Designing an antibody Fv against a dissimilatory sulphite reductase D domain

The surface the binder covers has two parts: a helical face rich in charged and polar side chains, and adjoining strands whose aromatic residues lead into a glycine-rich turn. It belongs to a dissimilatory sulphite reductase D domain-containing protein from Nitrospirota.

Target sequence: MEKEEVKKKIYELVEKSTGKKKLKSSDIQKTVSADAGISRDEVKDALRDLVDEGKLIYTYFGGSFVEIPPQQ

Starting design: VH: EVQLQQSGAELVKPGASVKLSCTASGFTFTSYESHWVKQRPEQGLEWIGRIDLDDGDTRYDPKFQGKATITADTSSNSAYLQVSSLTSEDTAVYYCARRTYYQPGMGYWGQGTSVTVSS VL: DIQMTQTTSSLSASLGDRVTISCRASQDVDEDVNWYQQKPDGTVKLLIYYADELFSGVPSRFSGSGSGTDYSLTISNLEQEDVATYFCQQSYSGPVTFGGGTKLEIK

The two are predicted to dock like this:
Amino acid sequence: MEKEEVKKKIYELVEKSTGKKKLKSSDIQKTVSADAGISRDEVKDALRDLVDEGKLIYTYFGGSFVEIPPQQ
Amino acid sequence: EVQLQQSGAELVKPGASVKLSCTASGFTFTSYESHWVKQRPEQGLEWIGRIDLDDGDTRYDPKFQGKATITADTSSNSAYLQVSSLTSEDTAVYYCARRTYYQPGMGYWGQGTSVTVSS
Amino acid sequence: DIQMTQTTSSLSASLGDRVTISCRASQDVDEDVNWYQQKPDGTVKLLIYYADELFSGVPSRFSGSGSGTDYSLTISNLEQEDVATYFCQQSYSGPVTFGGGTKLEIK
Repeated sequence: MEKEEVKKKIYELVEKSTGKKKLKSSDIQKTVSADAGISRDEVKDALRDLVDEGKLIYTYFGGSFVEIPPQQ
Repeated sequence: EVQLQQSGAELVKPGASVKLSCTASGFTFTSYESHWVKQRPEQGLEWIGRIDLDDGDTRYDPKFQGKATITADTSSNSAYLQVSSLTSEDTAVYYCARRTYYQPGMGYWGQGTSVTVSS
Repeated sequence: DIQMTQTTSSLSASLGDRVTISCRASQDVDEDVNWYQQKPDGTVKLLIYYADELFSGVPSRFSGSGSGTDYSLTISNLEQEDVATYFCQQSYSGPVTFGGGTKLEIK
């Protein structure tokens, strides 16, 4: 599976969860890995790209969570 | 270049309070968390707590509840740690650290401030 | 609280060696483990985040691995500047906690 397709699946998952459930990196890895039939390492690599590009961020709320940046 | 500059060494008496400062340069202050970490002589690192610079939310290790107070002043790009009712157990180096949104973990650290509690 | 244990408190190695520093969590921390270097002068730097991700500007001879309760930091091609104490740290749940540290010396 192409990395850009993996990145899209990650972003969509976080977007769906916004305002409902906070997701850890591991939640994303497990869910997208199972859904797409790819390794967790491949998902983790794609997630790193999204964070490096500023499309997702890490936040701390008694644990590390992945979120969409606040607007502006 | 991101830098964290901490205030100078403190020699204080038991029962007093101390307020330590940490001033940031080289990044936007409001998108970060400010963390404080204690290191007693010849000991490991101990997390005190943090303040979220976006909304001012604070979280502390329960061991420091009521002992430590973390505040921030975004206009001066500064965070503060106040430690009250000082005892010899508070003799330590205190680090400020910043966690950006680009990774878990504290990516940028100050040089540390030595606090010595002595009668 | 989650306890992080580094059973090796100090180790000695030679320039060019590969060394591995271990860290064990008291419960599964779901790879939310970071590694820090503290130089003798007190300077602290983040090396590895989320078990195996290399922090910006950190040399690639540093690497991390692990899952569940068992984590490790590997330093390949050891250099003089690597003389330091290395700490693991979890931020999975509860207060942030650090391991006790592993002091690395070069013979």

Binder residues carry HC for the heavy chain or LC for the light chain, and unprefixed residues are the target's. Numbering is sequential along each chain. All structures and binding outcomes here are computational estimates, and none has been measured. Each variant is made from the current lead, the best design so far, which is initially the starting design.

1. HC R99Q, LC S91N and LC Y92M: predicted to be a worse binder than the starting design. The mutations remove a charge from CDR-H3 and an aromatic ring from CDR-L3. Neither design can be placed reliably on the target, so contacts cannot explain the result.

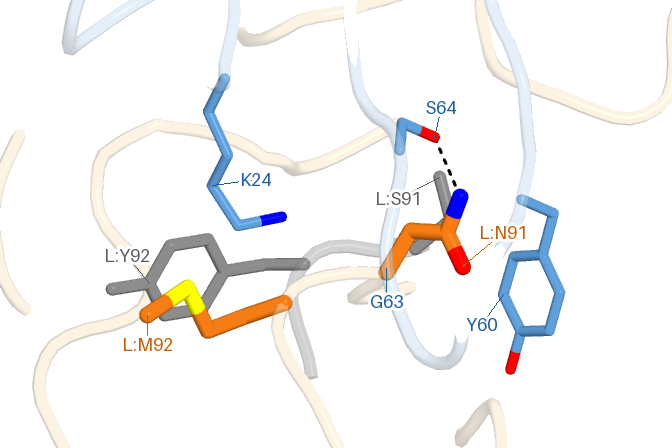
LC S91N and LC Y92M with Lys24, Tyr60, Gly63 and Ser64; close-ups show old side chains in gray, new ones in orange and target residues in blue. Here and below, any dashes link polar atoms that lie close in one sampled model; a bond that most other predictions lack is treated as absent in the text.

2. In the HC E33I, LC E31D and LC S91I variant, predicted recognition of the target is poorer than in the current lead. Two polar side chains become hydrophobic and an acid shortens, but the binding mode remains uncertain, and so does the cause.

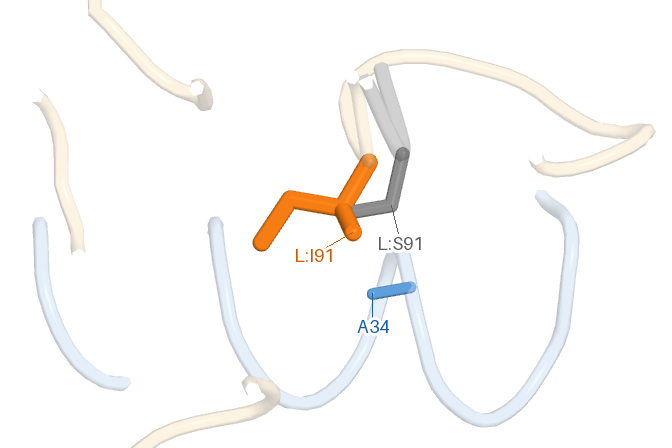
LC S91I with Ala34, the old binder laid onto the new pose.

3. For LC D30L, LC L54Q and LC S91Q, computed binding is weaker than that of the current lead. Altering all three light-chain loops produces no dependable complex to interpret, and the starting design stays.

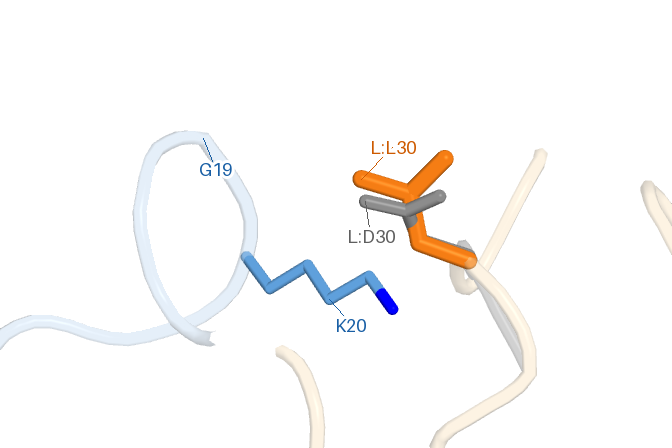
LC D30L with Gly19 and Lys20, the old binder superimposed on the new pose.

4. With HC Y102R, LC Y50E and LC E53R, modelled engagement of the target intensifies greatly, and a well-defined complex appears. HC Arg102 forms a salt bridge with Asp52. LC Glu50 hydrogen-bonds to Ser25, Gln29 and Tyr58, and through its backbone to Lys44. LC Arg53 pairs with Asp41 and Asp45, despite lying near the positive Lys44 and Arg48. The new charges plausibly suit the helical face, though no single mutation can take the credit. This variant becomes the current lead.

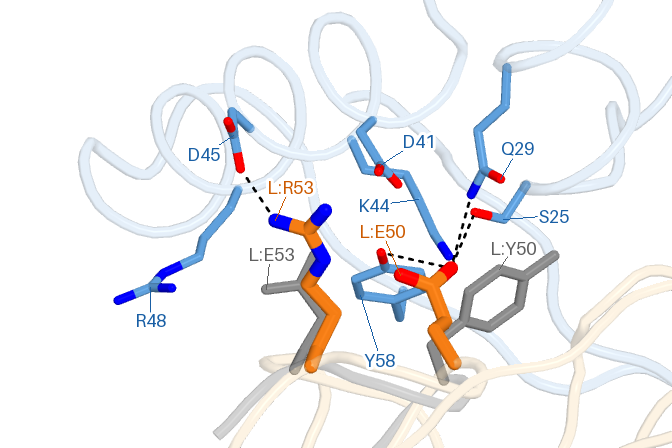
LC Y50E and LC E53R with Ser25, Gln29, Asp41, Lys44, Asp45, Arg48 and Tyr58.

5. HC R50N, HC Y101D and LC V96T yield a binder expected to grip less firmly than the current lead. HC Tyr101 rests on Ile57 and bonds backbone to backbone with Tyr58, whereas aspartate only grazes Ile57. HC Asn50 and LC Thr96 trade packing against Tyr60 for hydrogen bonds to the target backbone, and the binder shifts. Small polar groups probably cover these hydrophobic strand residues poorly.

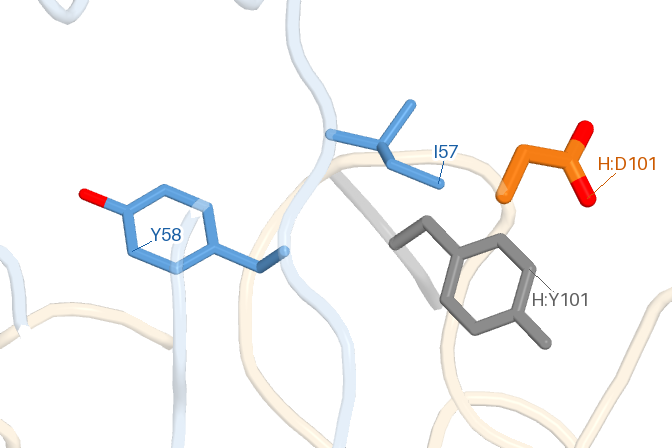
HC Y101D with Ile57 and Tyr58.

6. LC E31D alone: a worse binder than the current lead, by prediction. Both acids form a salt bridge with Lys44, but the shorter aspartate gives up packing against Arg40. Nearby, LC Glu50 loses its backbone bond to Lys44 and its packing on Tyr58, and LC Arg53 loses Asp41. In this setting, glutamate's reach seems to support the surrounding network.

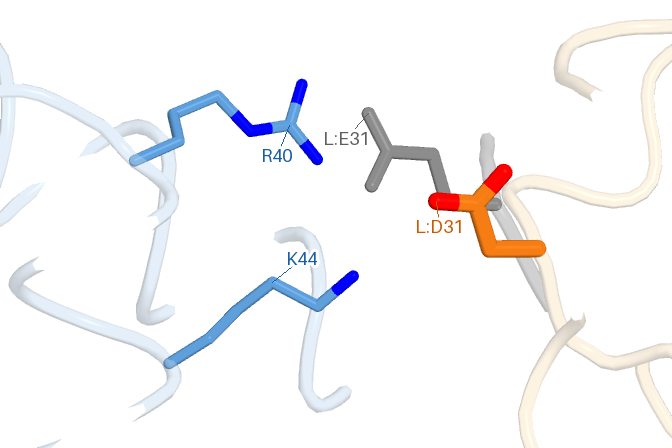
LC E31D with Arg40 and Lys44.

7. In the HC R102N, LC D32F and LC R53N variant, predicted recognition is far poorer than in the current lead, and the complex is no longer well defined. Neutral asparagines cannot keep the arginines' salt bridges to Asp52, Asp41 and Asp45, nor can a phenyl ring reproduce the hydrogen bond from LC Asp32 to Ser64. Any of these losses could contribute.

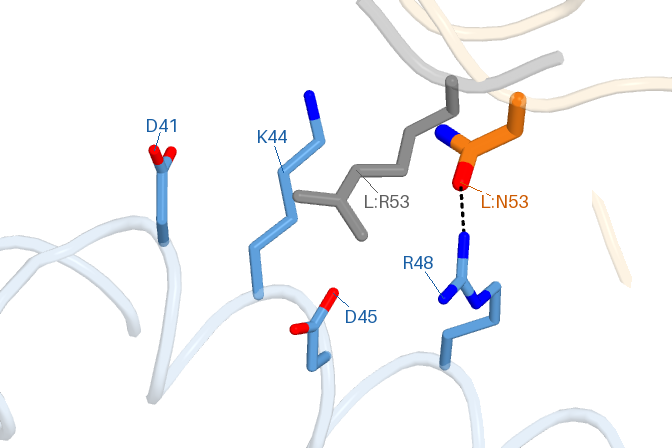
LC R53N with Asp41, Lys44, Asp45 and Arg48.

8. For HC R59A, LC D30T and LC G94L, computed binding is much weaker than that of the current lead, with no reliable placement. In the lead, HC Arg59 lies against Phe61, LC Asp30 bonds to Ser26 and pairs with Lys30 and Arg40, and the LC Gly94 backbone bonds to Tyr60. Lost packing, lost charge and added bulk are all possible causes.

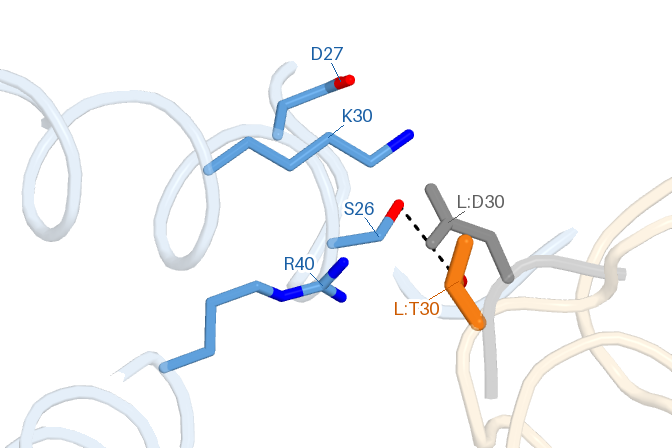
LC D30T with Ser26, Asp27, Lys30 and Arg40.

9. With HC Y32K, HC P104L and LC D30I, modelled engagement strengthens greatly. HC Lys32 reaches Thr59, where tyrosine has no steady contact, and HC Leu104 keeps proline's packing against Tyr58. LC Ile30 simply rests on Ser26, giving up aspartate's salt bridges but also its likely repulsion from Asp27.

The surroundings rearrange too. HC Arg59 gains packing on Tyr60 and HC Arg99 on Tyr58, while LC Glu50 now pairs with Arg48, LC Arg53 pairs with Asp52, and LC Glu31 loses its bridge to Lys44. Better coverage of the aromatic residues may outweigh the lost polar contacts. All three mutations pass into the current lead.

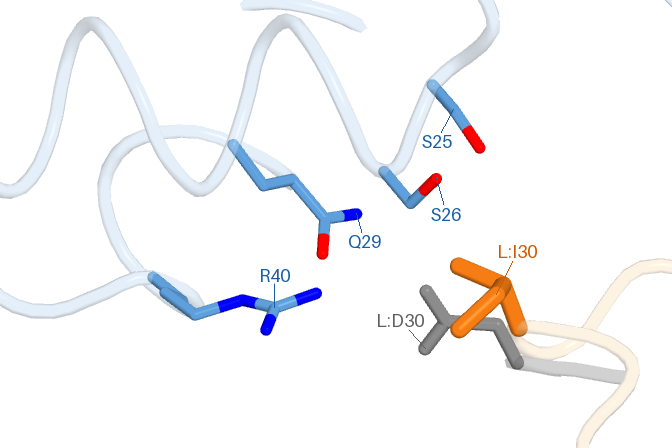
LC D30I with Ser25, Ser26, Gln29 and Arg40, the old binder laid onto the new pose.

10. HC R102Y, LC E50Y and LC R53E yield a binder predicted to grip far less firmly than the current lead. They undo variant 4. LC Tyr50 touches Arg48 without a salt bridge, and LC Glu53 pairs with Arg48 but faces the like charge of Asp52, formerly a partner. HC Tyr102 gains packing on Gly54 and Ile57, apparently too little to offset a poorer charge match.

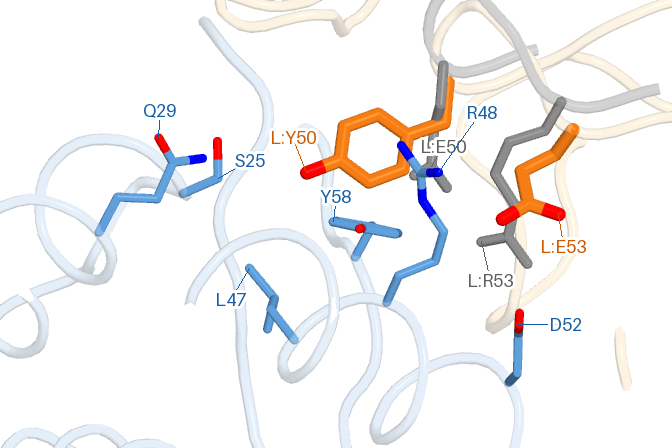
LC E50Y and LC R53E with Ser25, Gln29, Leu47, Arg48, Asp52 and Tyr58.

11. HC Y101V, LC R53W and LC G94V: expected to be a far worse binder than the current lead. HC Val101 keeps Ile57 but misses Pro70. LC Trp53 lies against Lys44, Leu47 and Arg48 without bridging to Asp52, and LC Val94 loses glycine's backbone bonds to Tyr60 and Gly62. The binder shifts, and further heavy-chain contacts with Thr59 and Tyr60 disappear, suggesting a loosened hold on the strands.

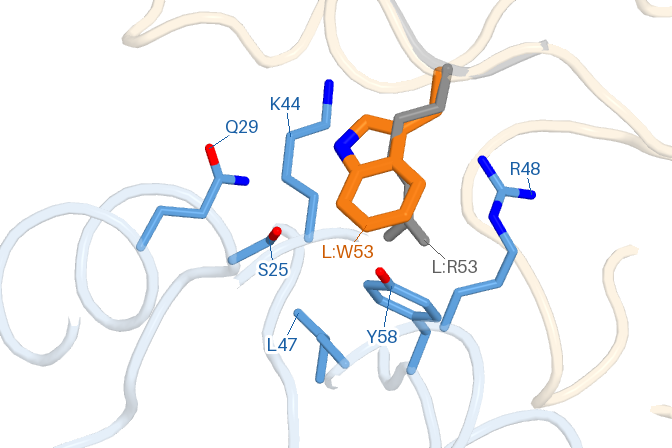
LC R53W with Ser25, Gln29, Lys44, Leu47, Arg48 and Tyr58, the old binder superimposed on the new pose.

12. In the LC E31D variant, predicted recognition improves over the current lead. Here glutamate only brushes Lys44, whereas aspartate forms a salt bridge with it, and LC Glu50 gains packing against Arg48. The same mutation is unfavorable in variant 6, where glutamate already makes that bridge, so its value appears to depend on how the neighboring residues position the loop. This variant becomes the current lead.

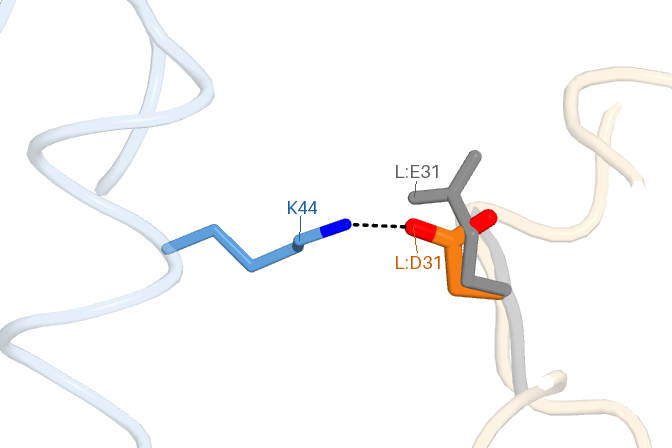
LC E31D with Lys44.

13. For HC R59A alone, computed binding is weaker than that of the current lead. Arginine lies across Tyr60 and Phe61, while alanine reaches only Tyr60. No salt bridge is involved, so the arginine probably serves as a long packing surface for the aromatic rings.

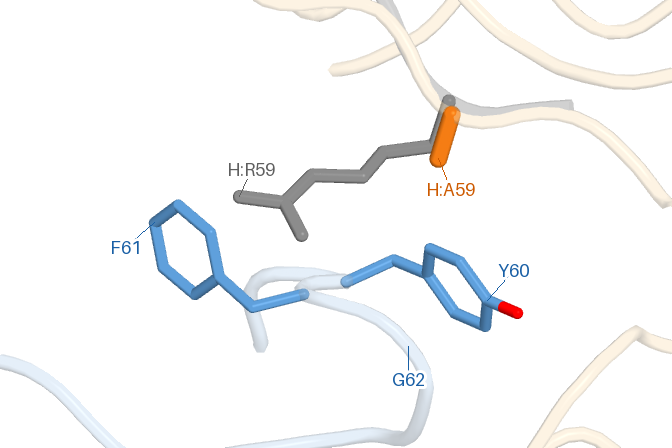
HC R59A with Tyr60, Phe61 and Gly62.

14. With LC D52N, LC S93E and LC G94L, modelled engagement falls sharply below that of the current lead. LC Asn52 reduces a salt bridge with Arg48 to a hydrogen bond, and LC Glu93, like serine, hardly meets the target. LC Leu94 packs against Phe61 and Gly62 but forfeits glycine's backbone bonds, while LC Ser91 loses its side-chain bond to Ser64. Added bulk may spoil the close fit around the turn.

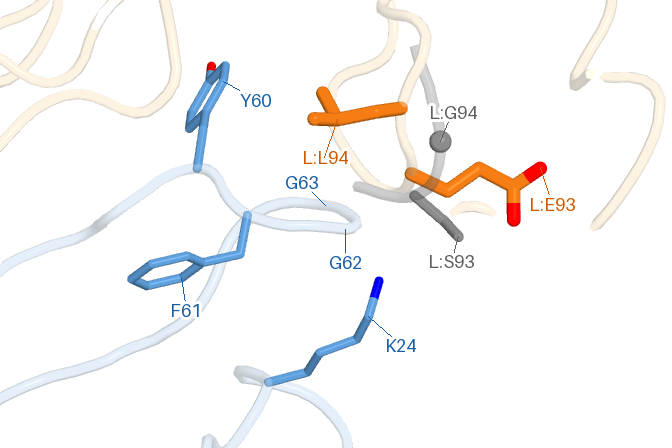
LC G94L and LC S93E with Lys24, Tyr60, Phe61, Gly62 and Gly63.

15. LC D32R, LC S91A and LC Y92N yield a binder expected to hold far less firmly than the current lead, and its position becomes uncertain. All three original residues hydrogen-bond to Ser64, and LC Tyr92 also engages Lys24 and Ser26. Reversing a charge while removing a hydroxyl and a ring probably dismantles this network.

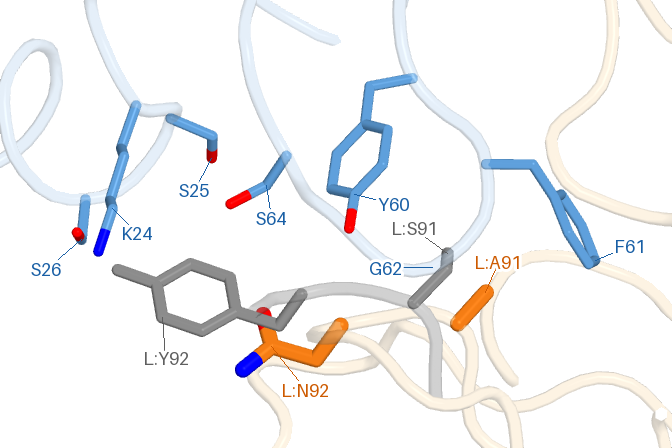
LC Y92N and LC S91A with Lys24, Ser25, Ser26, Tyr60, Phe61, Gly62 and Ser64.

16. HC K32L, HC E33N and HC R102N: a far worse binder than the current lead, by prediction. HC Leu32 loses Thr59, and HC Asn33 loses both packing and hydrogen bonding with Tyr60. HC Asn102 merely skims Val51, whereas arginine bonds to the Asp52 backbone. Each replacement is shorter, so insufficient reach is a plausible shared cause.

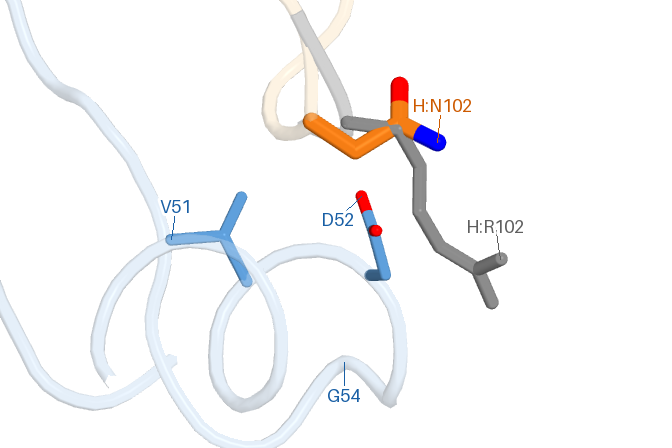
HC R102N with Val51, Asp52 and Gly54.

17. In the HC Y101L, HC L104I and LC I30H variant, predicted recognition is about equal to that of the current lead. The new side chains still pack against Ile57, Tyr58 and Ser26, respectively. HC Leu101 loses Pro70 but gains a backbone bond with Tyr58, and gains and losses elsewhere seem to balance. The lead is unchanged.

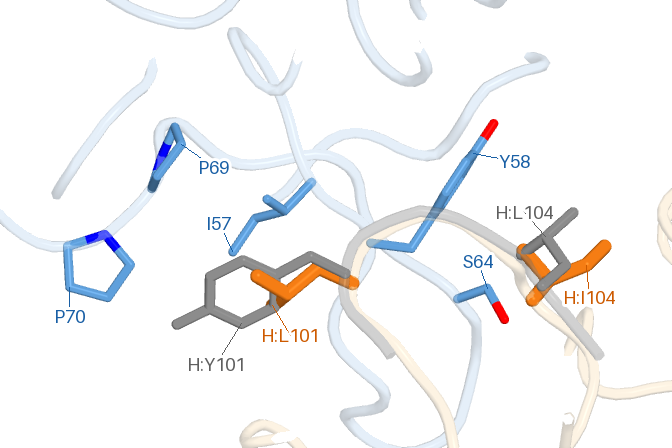
HC Y101L and HC L104I with Ile57, Tyr58, Ser64, Pro69 and Pro70.

18. For LC Y92H, computed binding is weaker than that of the current lead. Histidine keeps the backbone bond to Lys24 but loses packing against that residue and the hydrogen bonds with Ser26 and Ser64. Tyrosine's larger ring and distal hydroxyl probably let it span this site while holding the loop in place.

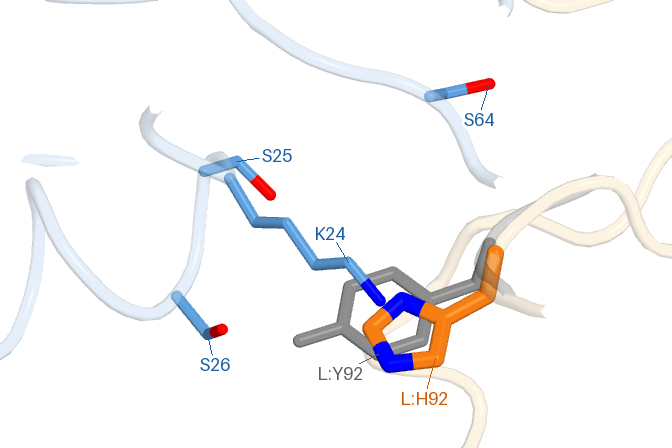
LC Y92H with Lys24, Ser25, Ser26 and Ser64.

The best design overall is variant 12, predicted to bind far better than the start through a confidently modelled interface. It carries HC Y32K, HC Y102R, HC P104L, LC D30I, LC E31D, LC Y50E and LC E53R.

Final design: VH: EVQLQQSGAELVKPGASVKLSCTASGFTFTSKESHWVKQRPEQGLEWIGRIDLDDGDTRYDPKFQGKATITADTSSNSAYLQVSSLTSEDTAVYYCARRTYRQLGMGYWGQGTSVTVSS VL: DIQMTQTTSSLSASLGDRVTISCRASQDVIDDVNWYQQKPDGTVKLLIYEADRLFSGVPSRFSGSGSGTDYSLTISNLEQEDVATYFCQQSYSGPVTFGGGTKLEIK

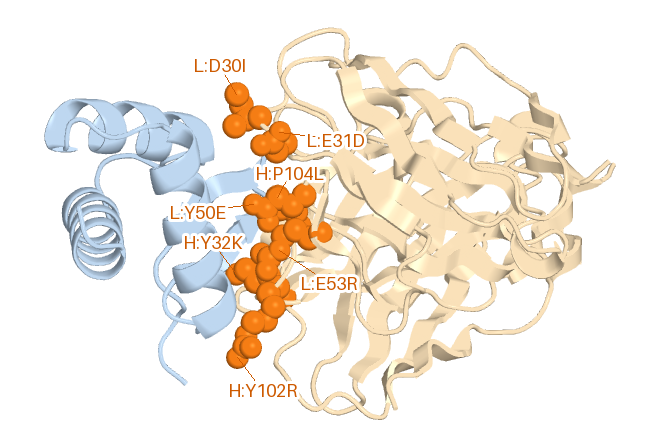
The whole final complex, with the target pale blue, the binder pale orange and side chains that differ from the start as orange spheres.

Along the strands, the predictions favor long or hydrophobic side chains that cover the stretch from Ile57 to Phe61. HC Tyr101 meets Ile57, HC Arg99 and HC Leu104 meet Tyr58, and HC Lys32 reaches Thr59. HC Glu33, HC Trp47, HC Arg50 and LC Val96 surround Tyr60, with HC Arg59 extending to Phe61. HC positions 101 and 104 and LC position 30 appear to tolerate replacements that preserve packing.

At the turn, they favor a close hydrogen-bonded fit: LC Asp32 and LC Ser91 at Ser64, LC Tyr92 spanning to Lys24 and Ser26, and LC Gly94 against Tyr60 and Gly62. On the helical face they favor matched charges, with LC Asp31 at Lys44, LC Glu50 and LC Asp52 at Arg48, and LC Arg53 and HC Arg102 at the target's Asp52.

They disfavor alanine at HC position 59 and histidine at LC position 92, each tested alone. Combined mutations also argue against enlarging LC Gly94, disturbing the Ser64 network, and neutralizing or reversing the matched charges. Even a conservative mutation needs reassessing once its neighbors change, because the same edit can lower predicted binding in one design and raise it in another.